# Mutational analysis of a nanobody directed at a bacterial nucleotidyltransferase domain protein

The target was a bacterial polymerase beta nucleotidyltransferase domain-containing protein.

Target sequence: MGINSVYDGGKEENYNMNIMPVSELIDKVEEICKANGVKRLDLFGSFATGTATDTSDIDFVVYGCEDILELEEALEEIPTLRKIDIFDYENIHNEFLLEDIKKYGKQIY

Starting nanobody, numbered sequentially along the chain: QVQLVESGGALVQPGGSLRLSCAASGFISSKAILRWYRQAPGKEREWVAGMTVSRGYTSYEDSVKGRFTISRDDARNTVYLQMNSLKPEDTAVYYCNVRQGGHYWGQGTQVTVSS

Here is the predicted structure of the unmutated complex.
């Protein structure tokens, strides 16, 4: 086994290893959500408020998602170590969370 | 190509518990989605619970949340549905489903909740 078969150091030439720009991650999430019939996508949490750190989870709200299990499995294909949290809007029953989404969410599409 | 055999269906009193098993023979993809469905007499089949094989994300139909738990034993290639606080409304034939390229179904197992 050569060193190049385990890990090659991950410079900017290898964008899909372990450091994906957040804007690229959001684009990939958007593409997958559209392919899965999601009618609307919001960015939520620390990335929507500008308080995210390098270790922050990235939170999204999905609207009109008919099959959250299919969506979650499709999102697994994104080559990132960052945790992607999906809030399924139609299955949220907590009124405080719903108000926070309305107040702080940033609509992507 | 996977074959699924459900077991564990029984007659049980309201408030009781039951554990359903779905033994899989053959390959289950790491990208598969595992689900339980049920069909009550005179009703359409409805989704009950599901999980992803990859990360074990689980989701439940509202009427069973907090009472039912889907789980998997990878070593035994078996999917479970733990059913607690059973109600007469839970009476149905329960079906195991694996989605991987297509849908694979078991034969079903009858759960009856009655005094």
């Amino acid at each position: 086994m050569g060193i190049n078969s385990v890990y090659d150091g991950g410079k900017e030439e290898n964008y899909n290893m372990n450091i994906m720009p957040v804007s690229e991650l959001i684009d990939k999430v958007e593409e997958i959500c559209k392919a899965n019939g999601v009618k609307r996508l919001d960015l939520f949490g620390s990335f929507a408020t500008g308080t995210a750190t390098d270790t922050s989870d990235i939170d999204f709200v999905v609207y009109g998602c008919e099959d959250i299990l299919e969506l979650e499995e499709a999102l697994e294909e994104i080559p990132t170590l960052r945790k992607i949290d999906i809030f399924d809007y139609e299955n949220i029953h907590n009124e405080f969370l719903l108000e926070d989404i309305k107040k702080y969410g940033k609509q992507i599409y | 190509q996977v074959q699924l055999v459900e077991s564990g269906g029984a007659l049980v009193q309201p408030g009781g518990s039951l554990r359903l098993s779905c033994a899989a023979s053959g390959f289950i993809s790491s990208k598969a989605i595992l689900r339980w469905y049920r069909q009550a007499p005179g009703k359409e089949r409805e989704w009950v619970a599901g999980m992803t094989v990859s990360r074990g994300y689980t989701s439940y139909e509202d009427s069973v949340k907090g009472r039912f738990t889907i789980s998997r034993d990878d070593a035994r290639n078996t999917v479970y549905l733990q059913m607690n606080s059973l109600k007469p409304e839970d009476t149905a034939v329960y079906y195991c489903n694996v989605r991987q390229g297509g849908h694979y179904w078991g034969q079903g197992t009858q759960v009856t909740v009655s005094s």

All structures and binding outcomes were computed predictions of the interface and its quality, with no experimental support.

## 1. Position 31

The first trial changed binder lysine 31 to glycine, removing a CDR1 salt bridge with target Glu77. The prediction was a large loss for binding relative to the starting design. No reliable bound arrangement emerged, suggesting that this version of the binder depended on the charge pair or could not accommodate a more flexible loop.

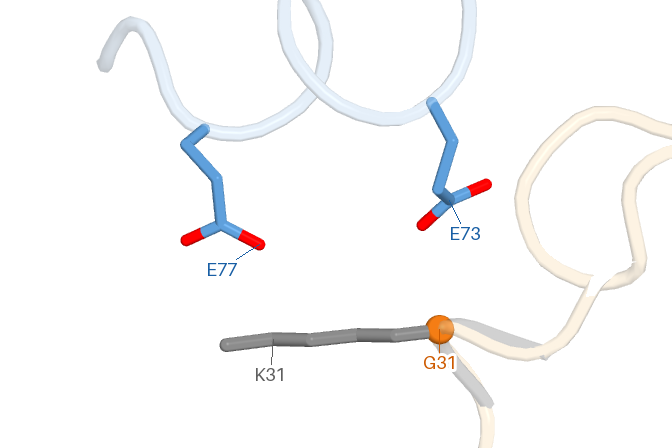
Lysine 31 to glycine is overlaid on the earlier pose near target Glu73 and Glu77, with the old side chain gray, the new residue orange and target residues blue. Each close-up shows one of several predicted models, with close polar atoms joined by dashes; a bond that most other predictions lack is treated as absent in the text.

## 2. Position 99

Arginine 99 to lysine altered a CDR3 residue that lay against target Glu70 and formed a salt bridge with it. The predicted binding outcome, compared with the starting design, was a gain, and the mutation was kept. Lys99 preserved both interactions, while binder Ser54 lost its hydrogen bond to target Glu73. These contacts did not explain the gain.

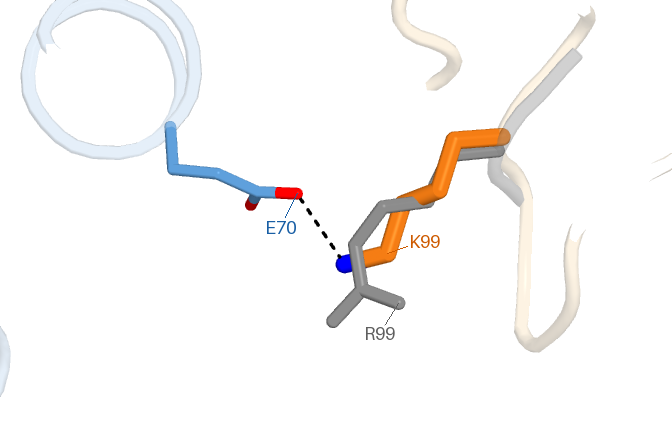
Arginine 99 to lysine is shown beside target Glu70.

## 3. Position 57

Tyrosine 57 to phenylalanine removed the hydroxyl from a CDR2 ring resting on target Ile68, Leu69 and Glu72. The computed effect on binding, judged against the best design so far, was an improvement, and Phe57 was carried forward. The ring covered the same residues, so its more hydrophobic character may have suited this largely nonpolar patch.

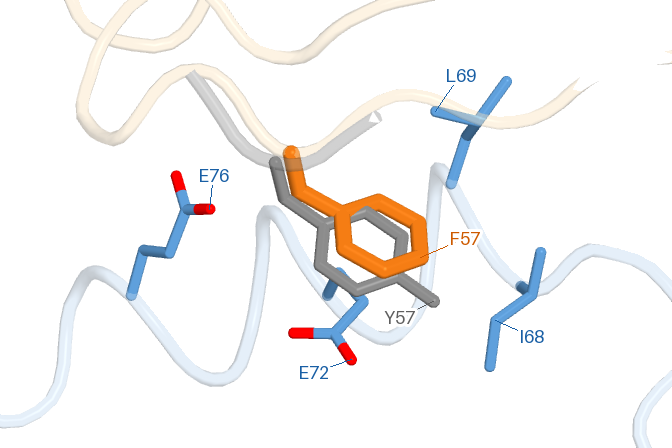
Tyrosine 57 to phenylalanine is shown with target Ile68, Leu69, Glu72 and Glu76.

## 4. Positions 32, 54 and 99

This trial combined alanine 32 to valine, serine 54 to arginine and lysine 99 to arginine. Ala32 and Ser54 had only grazed target Glu73 and Glu76, respectively, while Lys99 paired with Glu70. With these mutations present, the binder's predicted hold stayed about the same, and they were not adopted.

Val32 remained peripheral. Arg54 formed salt bridges with target Glu73, Glu76 and Glu77, Arg99 bridged Glu70 and Glu73, and binder Arg55 gained a hydrogen bond to the backbone of target Ile78. The added charge pairs may have barely repaid the cost of displacing water, or one mutation may have offset another.

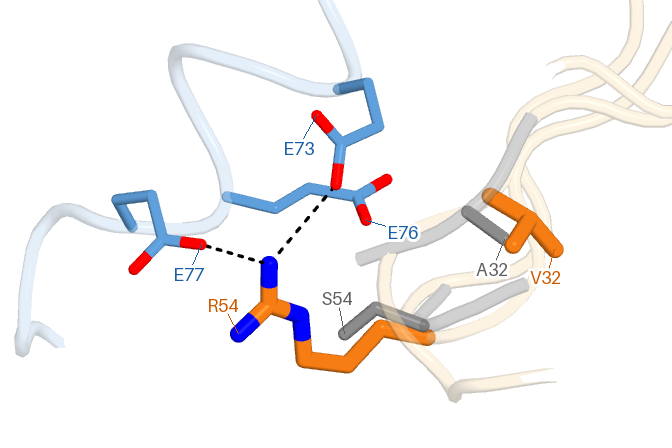
Serine 54 to arginine and alanine 32 to valine are shown with target Glu73, Glu76 and Glu77.

## 5. Positions 50, 57 and 59

Glycine 50 to tyrosine, phenylalanine 57 to serine and serine 59 to lysine reshaped CDR2 around target Leu69. Gly50 had brushed that leucine, Ser59 had rested on it, and Phe57 had covered it along with Ile68 and Glu72. The combination appeared to impair predicted binding severely and was discarded. No dependable complex was obtained. Loss of the ring and crowding by larger neighbours were plausible but inseparable causes.

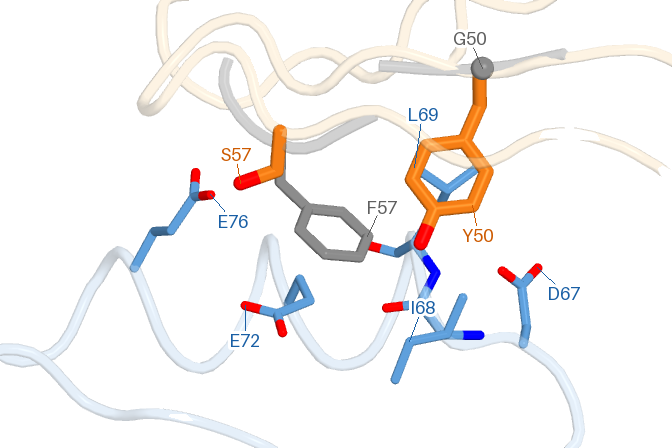
Phenylalanine 57 to serine and glycine 50 to tyrosine are overlaid on the earlier pose near target Ile68, Leu69 and Glu72.

## 6. Positions 33, 35 and 50

Isoleucine 33 to asparagine, arginine 35 to leucine and glycine 50 to valine were tested together. In CDR1, Ile33 had lain across target Leu69, Glu70 and Glu73, and Arg35 had formed salt bridges with Asp67 and Glu70; Gly50 sat at the edge of target Leu69. Following these mutations, the binder was expected to bind far less tightly, and they were dropped. Its placement became uncertain, perhaps because nonpolar contact and charge pairing were removed at once.

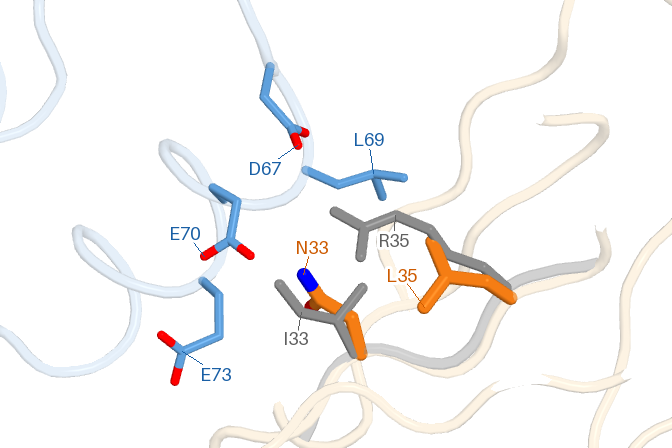
Isoleucine 33 to asparagine and arginine 35 to leucine are superimposed on the earlier pose near target Asp67, Leu69, Glu70 and Glu73.

## 7. Positions 31, 33 and 59

Lysine 31 to histidine, isoleucine 33 to arginine and serine 59 to asparagine came next. Lys31 had touched target Glu77, Ile33 had spanned Leu69, Glu70 and Glu73, and Ser59 had adjoined Leu69. The set amounted to a large predicted loss for binding and was rejected. No binding mode could be trusted. A long, charged residue at position 33 may have fitted poorly against the target leucine, although that mutation was not isolated.

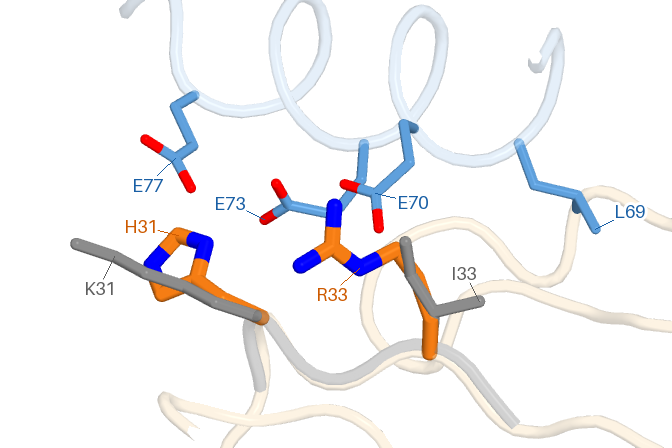
Isoleucine 33 to arginine and lysine 31 to histidine are overlaid on the earlier pose near target Leu69, Glu70, Glu73 and Glu77.

## 8. Position 55

Arginine 55 to asparagine shortened a CDR2 residue that lay along target Glu76, made a backbone hydrogen bond with it, and also bonded to the backbone of target Thr80. The computed binding outcome, relative to the best design so far, was a large loss, so Arg55 stayed. The variant had no well-defined position on the target. Asparagine can form hydrogen bonds, but it probably lacked the reach and positive charge suited to this acidic surface.

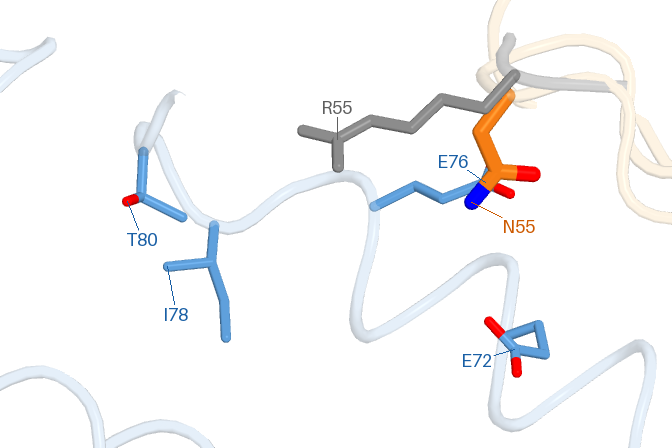
Arginine 55 to asparagine is superimposed on the earlier pose near target Glu72, Glu76, Ile78 and Thr80.

## 9. Position 35

Arginine 35 to serine replaced the binder's salt-bridge partner for target Asp67 and Glu70. The effect on predicted binding was a steep reduction, and Arg35 was retained. Ser35 made no persistent contact with the target. Because this mutation stood alone, it pointed to the need for a long, positive side chain between those carboxylates.

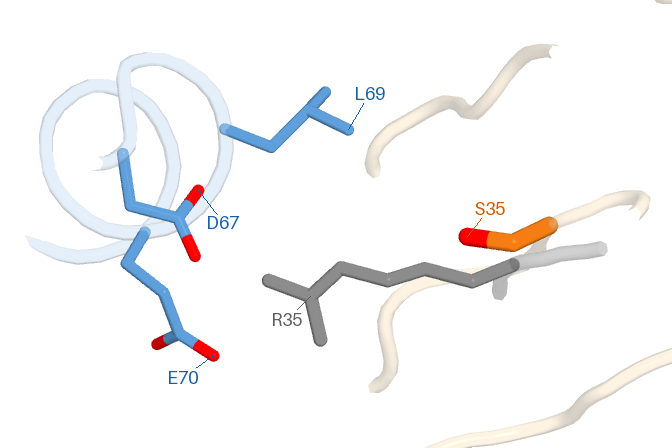
Arginine 35 to serine is shown with target Asp67, Leu69 and Glu70.

## 10. Position 50

Glycine 50 to lysine added a long side chain where the binder had only skimmed target Leu69. With lysine present, the modelled hold on the target loosened greatly, and the mutation was set aside. No convincing complex formed despite the nearby acidic residues, suggesting that this position had little room for a side chain.

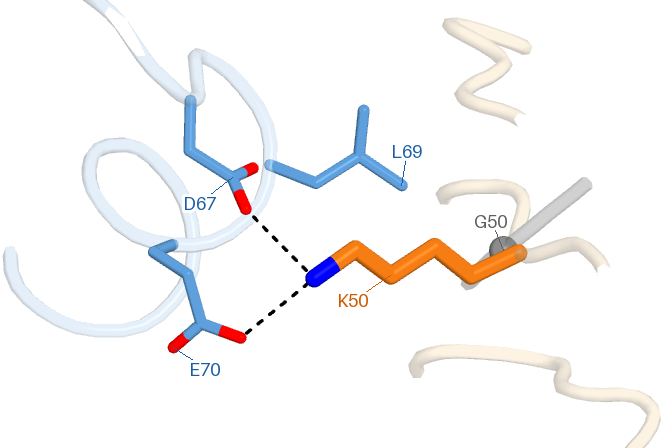
Glycine 50 to lysine is shown with target Asp67, Leu69 and Glu70.

## 11. Position 57

Phenylalanine 57 to lysine exchanged the ring over target Ile68, Leu69 and Glu72 for a flexible, charged chain. It appeared to impair computed binding severely and was not kept.

Lys57 made only glancing contact with target Leu69 and Glu72. Binder Trp47 also lost contact with Leu69, as did binder Lys31 with Glu77. New contacts from binder Thr52, Ser54 and Arg55 to target Leu69, Glu73 and Glu76, respectively, did not compensate. The patch seemed to need a broad aromatic surface more than another positive charge.

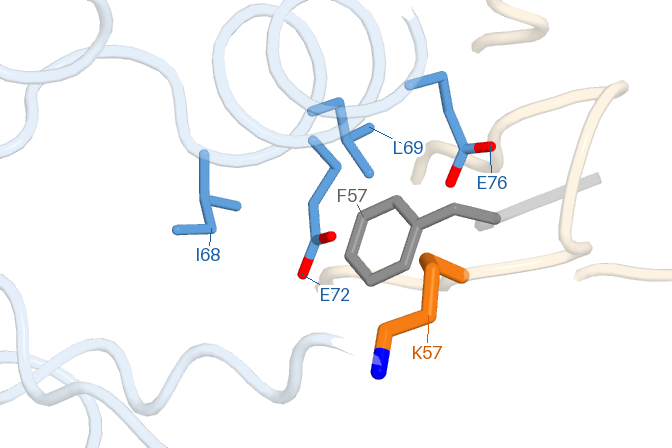
Phenylalanine 57 to lysine is shown with target Ile68, Leu69, Glu72 and Glu76.

## 12. Position 32

Alanine 32 to leucine enlarged a CDR1 residue in marginal contact with target Glu73. Following this mutation, the binder was predicted to bind much less tightly, and Ala32 remained. Leu32 had no lasting target contact, while binder Asp62 newly met target His93. The extra bulk may have distorted the loop or tilted the binder, but the contacts gave no direct explanation.

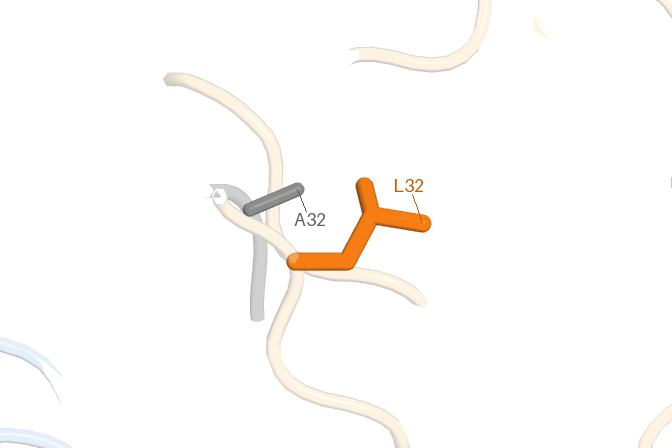
Alanine 32 to leucine is shown with no target residue close enough to be drawn.

## 13. Position 54

Serine 54 to arginine was now tested alone, at a CDR2 position that had scarcely reached target Glu76. The prediction was a gain for binding, and this variant became the best design so far. Arg54 lay against Glu76 without the salt bridges seen in trial 4. Its length probably added contact surface, and its charge may have complemented the acidic helix more generally.

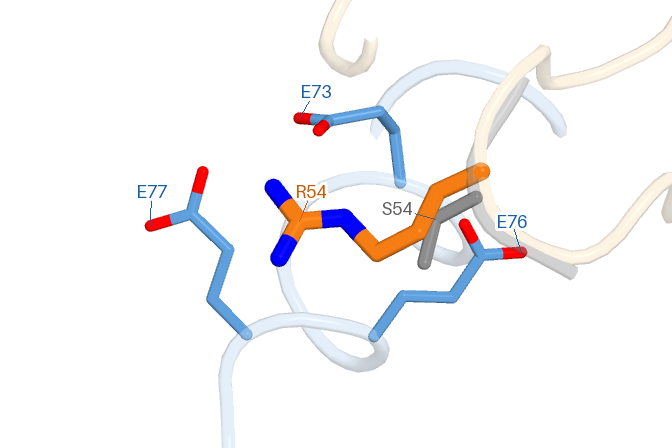
Serine 54 to arginine is shown with target Glu73, Glu76 and Glu77.

## 14. Positions 35, 52 and 99

This trial joined arginine 35 to serine with threonine 52 to tyrosine and lysine 99 to arginine. Arg35 had bridged target Asp67 and Glu70 and touched Leu69, Thr52 had contacted target Glu73 and Glu76, and Lys99 had paired with target Glu70. The predicted binding outcome was a large loss, and the set was discarded. The binder could not be placed reliably. Losing Arg35 may have been sufficient, given trial 9, so the contribution of Tyr52 remained unknown.

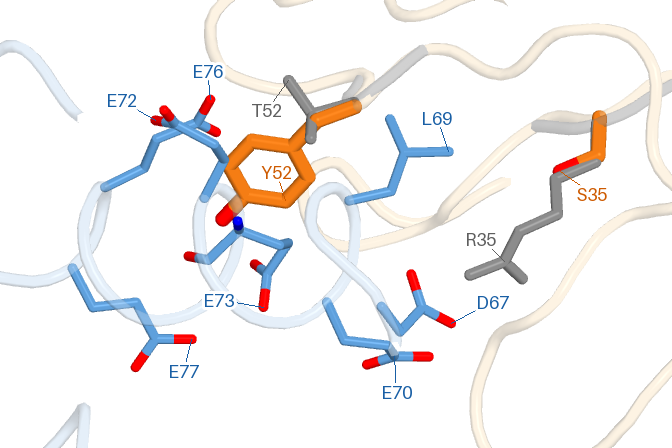
Threonine 52 to tyrosine and arginine 35 to serine are overlaid on the earlier pose near target Asp67, Glu70, Glu73 and Glu76.

## 15. Position 52

Threonine 52 to aspartate altered a CDR2 residue that nestled against target Glu73 and Glu76 and hydrogen-bonded to the latter. The computed effect on binding, against the best design so far, was a large reduction, so Thr52 stayed. No credible bound structure resulted. Aspartate probably introduced repulsion from the glutamates while removing a hydroxyl able to donate a hydrogen bond.

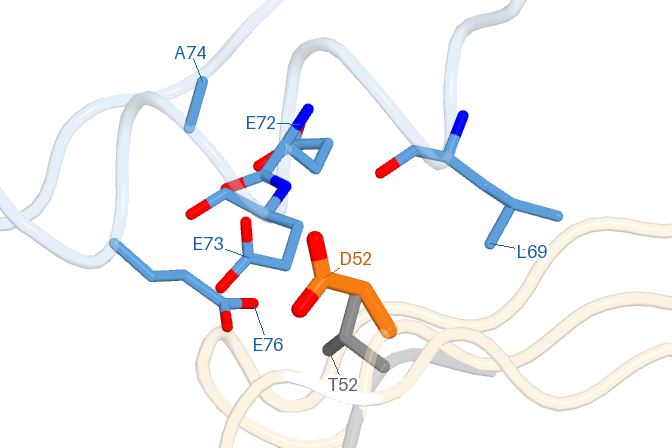
Threonine 52 to aspartate is superimposed on the earlier pose near target Leu69, Glu72, Glu73 and Glu76.

## 16. Positions 31, 35 and 59

Lysine 31 to leucine, arginine 35 to proline and serine 59 to valine were introduced together. Lys31 had formed a salt bridge with target Glu77, Arg35 had paired with Asp67 and Glu70, and both Arg35 and Ser59 had touched target Leu69. With these mutations present, the expected hold weakened sharply, and none was kept. The complex was poorly defined. Lost charge pairs and backbone strain from proline could both have contributed.

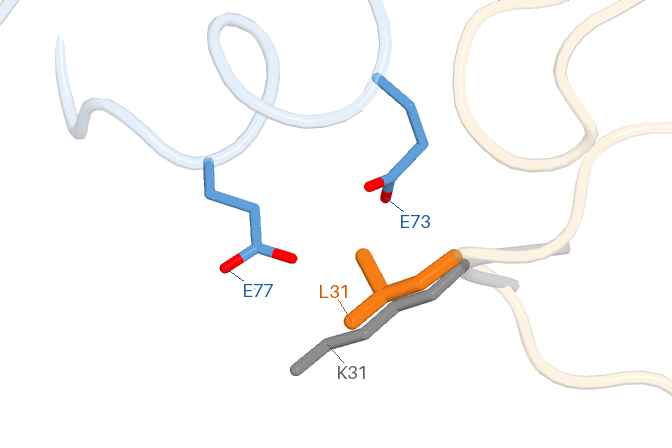
Lysine 31 to leucine is overlaid on the earlier pose near target Glu73 and Glu77.

## 17. Positions 31, 58 and 99

Lysine 31 to glycine was combined with threonine 58 to isoleucine and lysine 99 to arginine. The lysines had formed salt bridges with target Glu77 and Glu70, respectively, whereas Thr58 had no consistent target contact. The combination appeared to improve predicted binding, and all three mutations were carried forward.

Gly31 only grazed target Glu73 and Glu77, Ile58 made no stable contact, and Arg99 maintained the pairing with target Glu70. The contacts did not account for the gain, and no single mutation could be credited. The contrast with trial 1 suggested that other changes, possibly Arg54, Phe57 or Ile58, had made Lys31 dispensable.

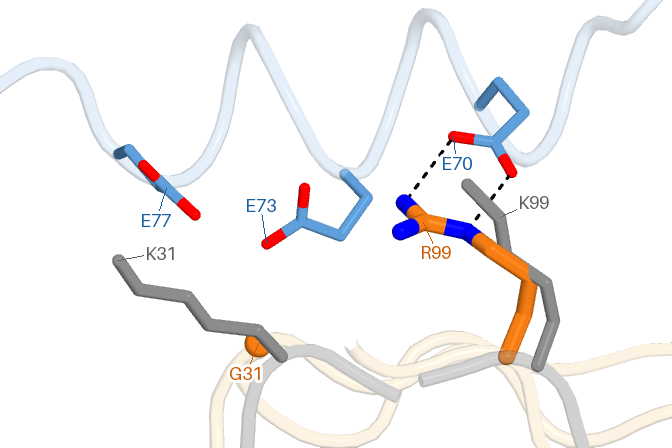
Lysine 99 to arginine and lysine 31 to glycine are shown with target Glu70, Glu73 and Glu77.

## 18. Position 35

Arginine 35 to asparagine placed a neutral amide where the binder had bridged target Asp67 and Glu70 and leaned on Leu69. Following this mutation, modelled binding was far weaker, and Arg35 was retained. Asn35 kept only a faint contact with target Leu69. As with serine, polarity apparently could not replace length and charge.

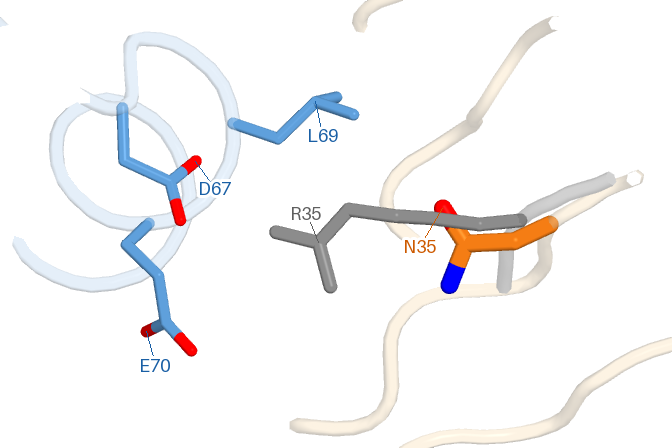
Arginine 35 to asparagine is shown with target Asp67, Leu69 and Glu70.

## 19. Positions 32, 50 and 57

Alanine 32 to proline, glycine 50 to leucine and phenylalanine 57 to proline were tested together. Ala32 and Gly50 had lightly touched target Glu73 and Leu69, respectively, and Phe57 had covered target Ile68, Leu69 and Glu72. The result was a large predicted loss for binding, and the set was rejected. No reliable pose remained. Ring removal, crowding at position 50 and the backbone constraints of proline were all possible causes.

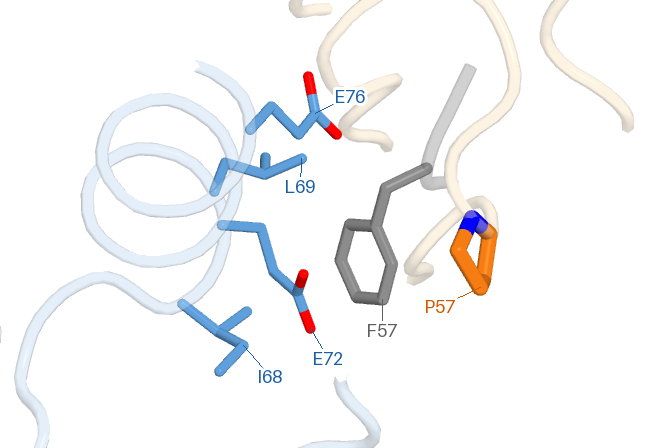
Phenylalanine 57 to proline is superimposed on the earlier pose near target Ile68, Leu69, Glu72 and Glu76.

## The best design and the preferences of the target

The best design overall came from trial 17: QVQLVESGGALVQPGGSLRLSCAASGFISSGAILRWYRQAPGKEREWVAGMTVRRGFISYEDSVKGRFTISRDDARNTVYLQMNSLKPEDTAVYYCNVRQGGHYWGQGTQVTVSS

It differed from the start by lysine 31 to glycine, serine 54 to arginine, tyrosine 57 to phenylalanine and threonine 58 to isoleucine, with position 99 having returned to arginine. Its predicted binding was far better than that of the starting design, and its interface was modelled with confidence.

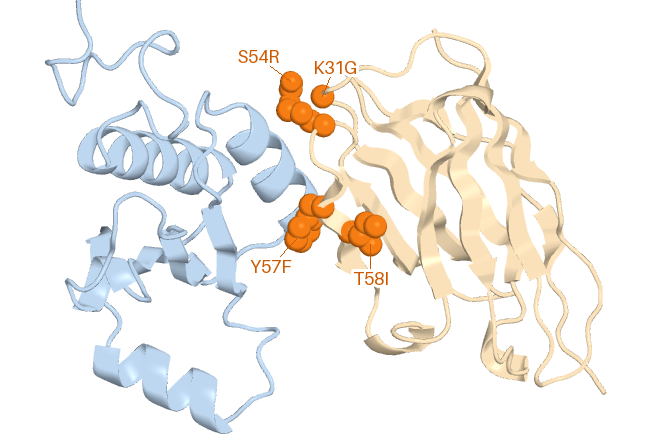
The whole final complex is shown with the target pale blue, the binder pale orange and the side chains that differ from the start as orange spheres.

The predictions favored a binder that covered target Ile68 and Leu69 with nonpolar surface and met the surrounding acidic residues with long, positive side chains. Binder Phe57, preferred to tyrosine, supplied that cover together with Ile33 and framework Trp47, beside the small Gly50 and Ser59. Arg35 paired with target Asp67 and Glu70, and every variant lacking it fared far worse. Arginine or lysine at binder position 99 also served Glu70, while Thr52, Arg54 and Arg55 offered a hydroxyl and long basic chains around target Glu76.

The predictions disfavored shortening binder Arg35 or Arg55, removing the ring at 57, placing an acid at 52, or adding large side chains at 32 or 50. Positive charge helped only where it fitted, since lysine at 50 or 57 was strongly disfavored. Replacements at 33 and 59 were tested only in combinations, leaving their requirements less certain, and tolerance of glycine at 31 depended on the rest of the binder.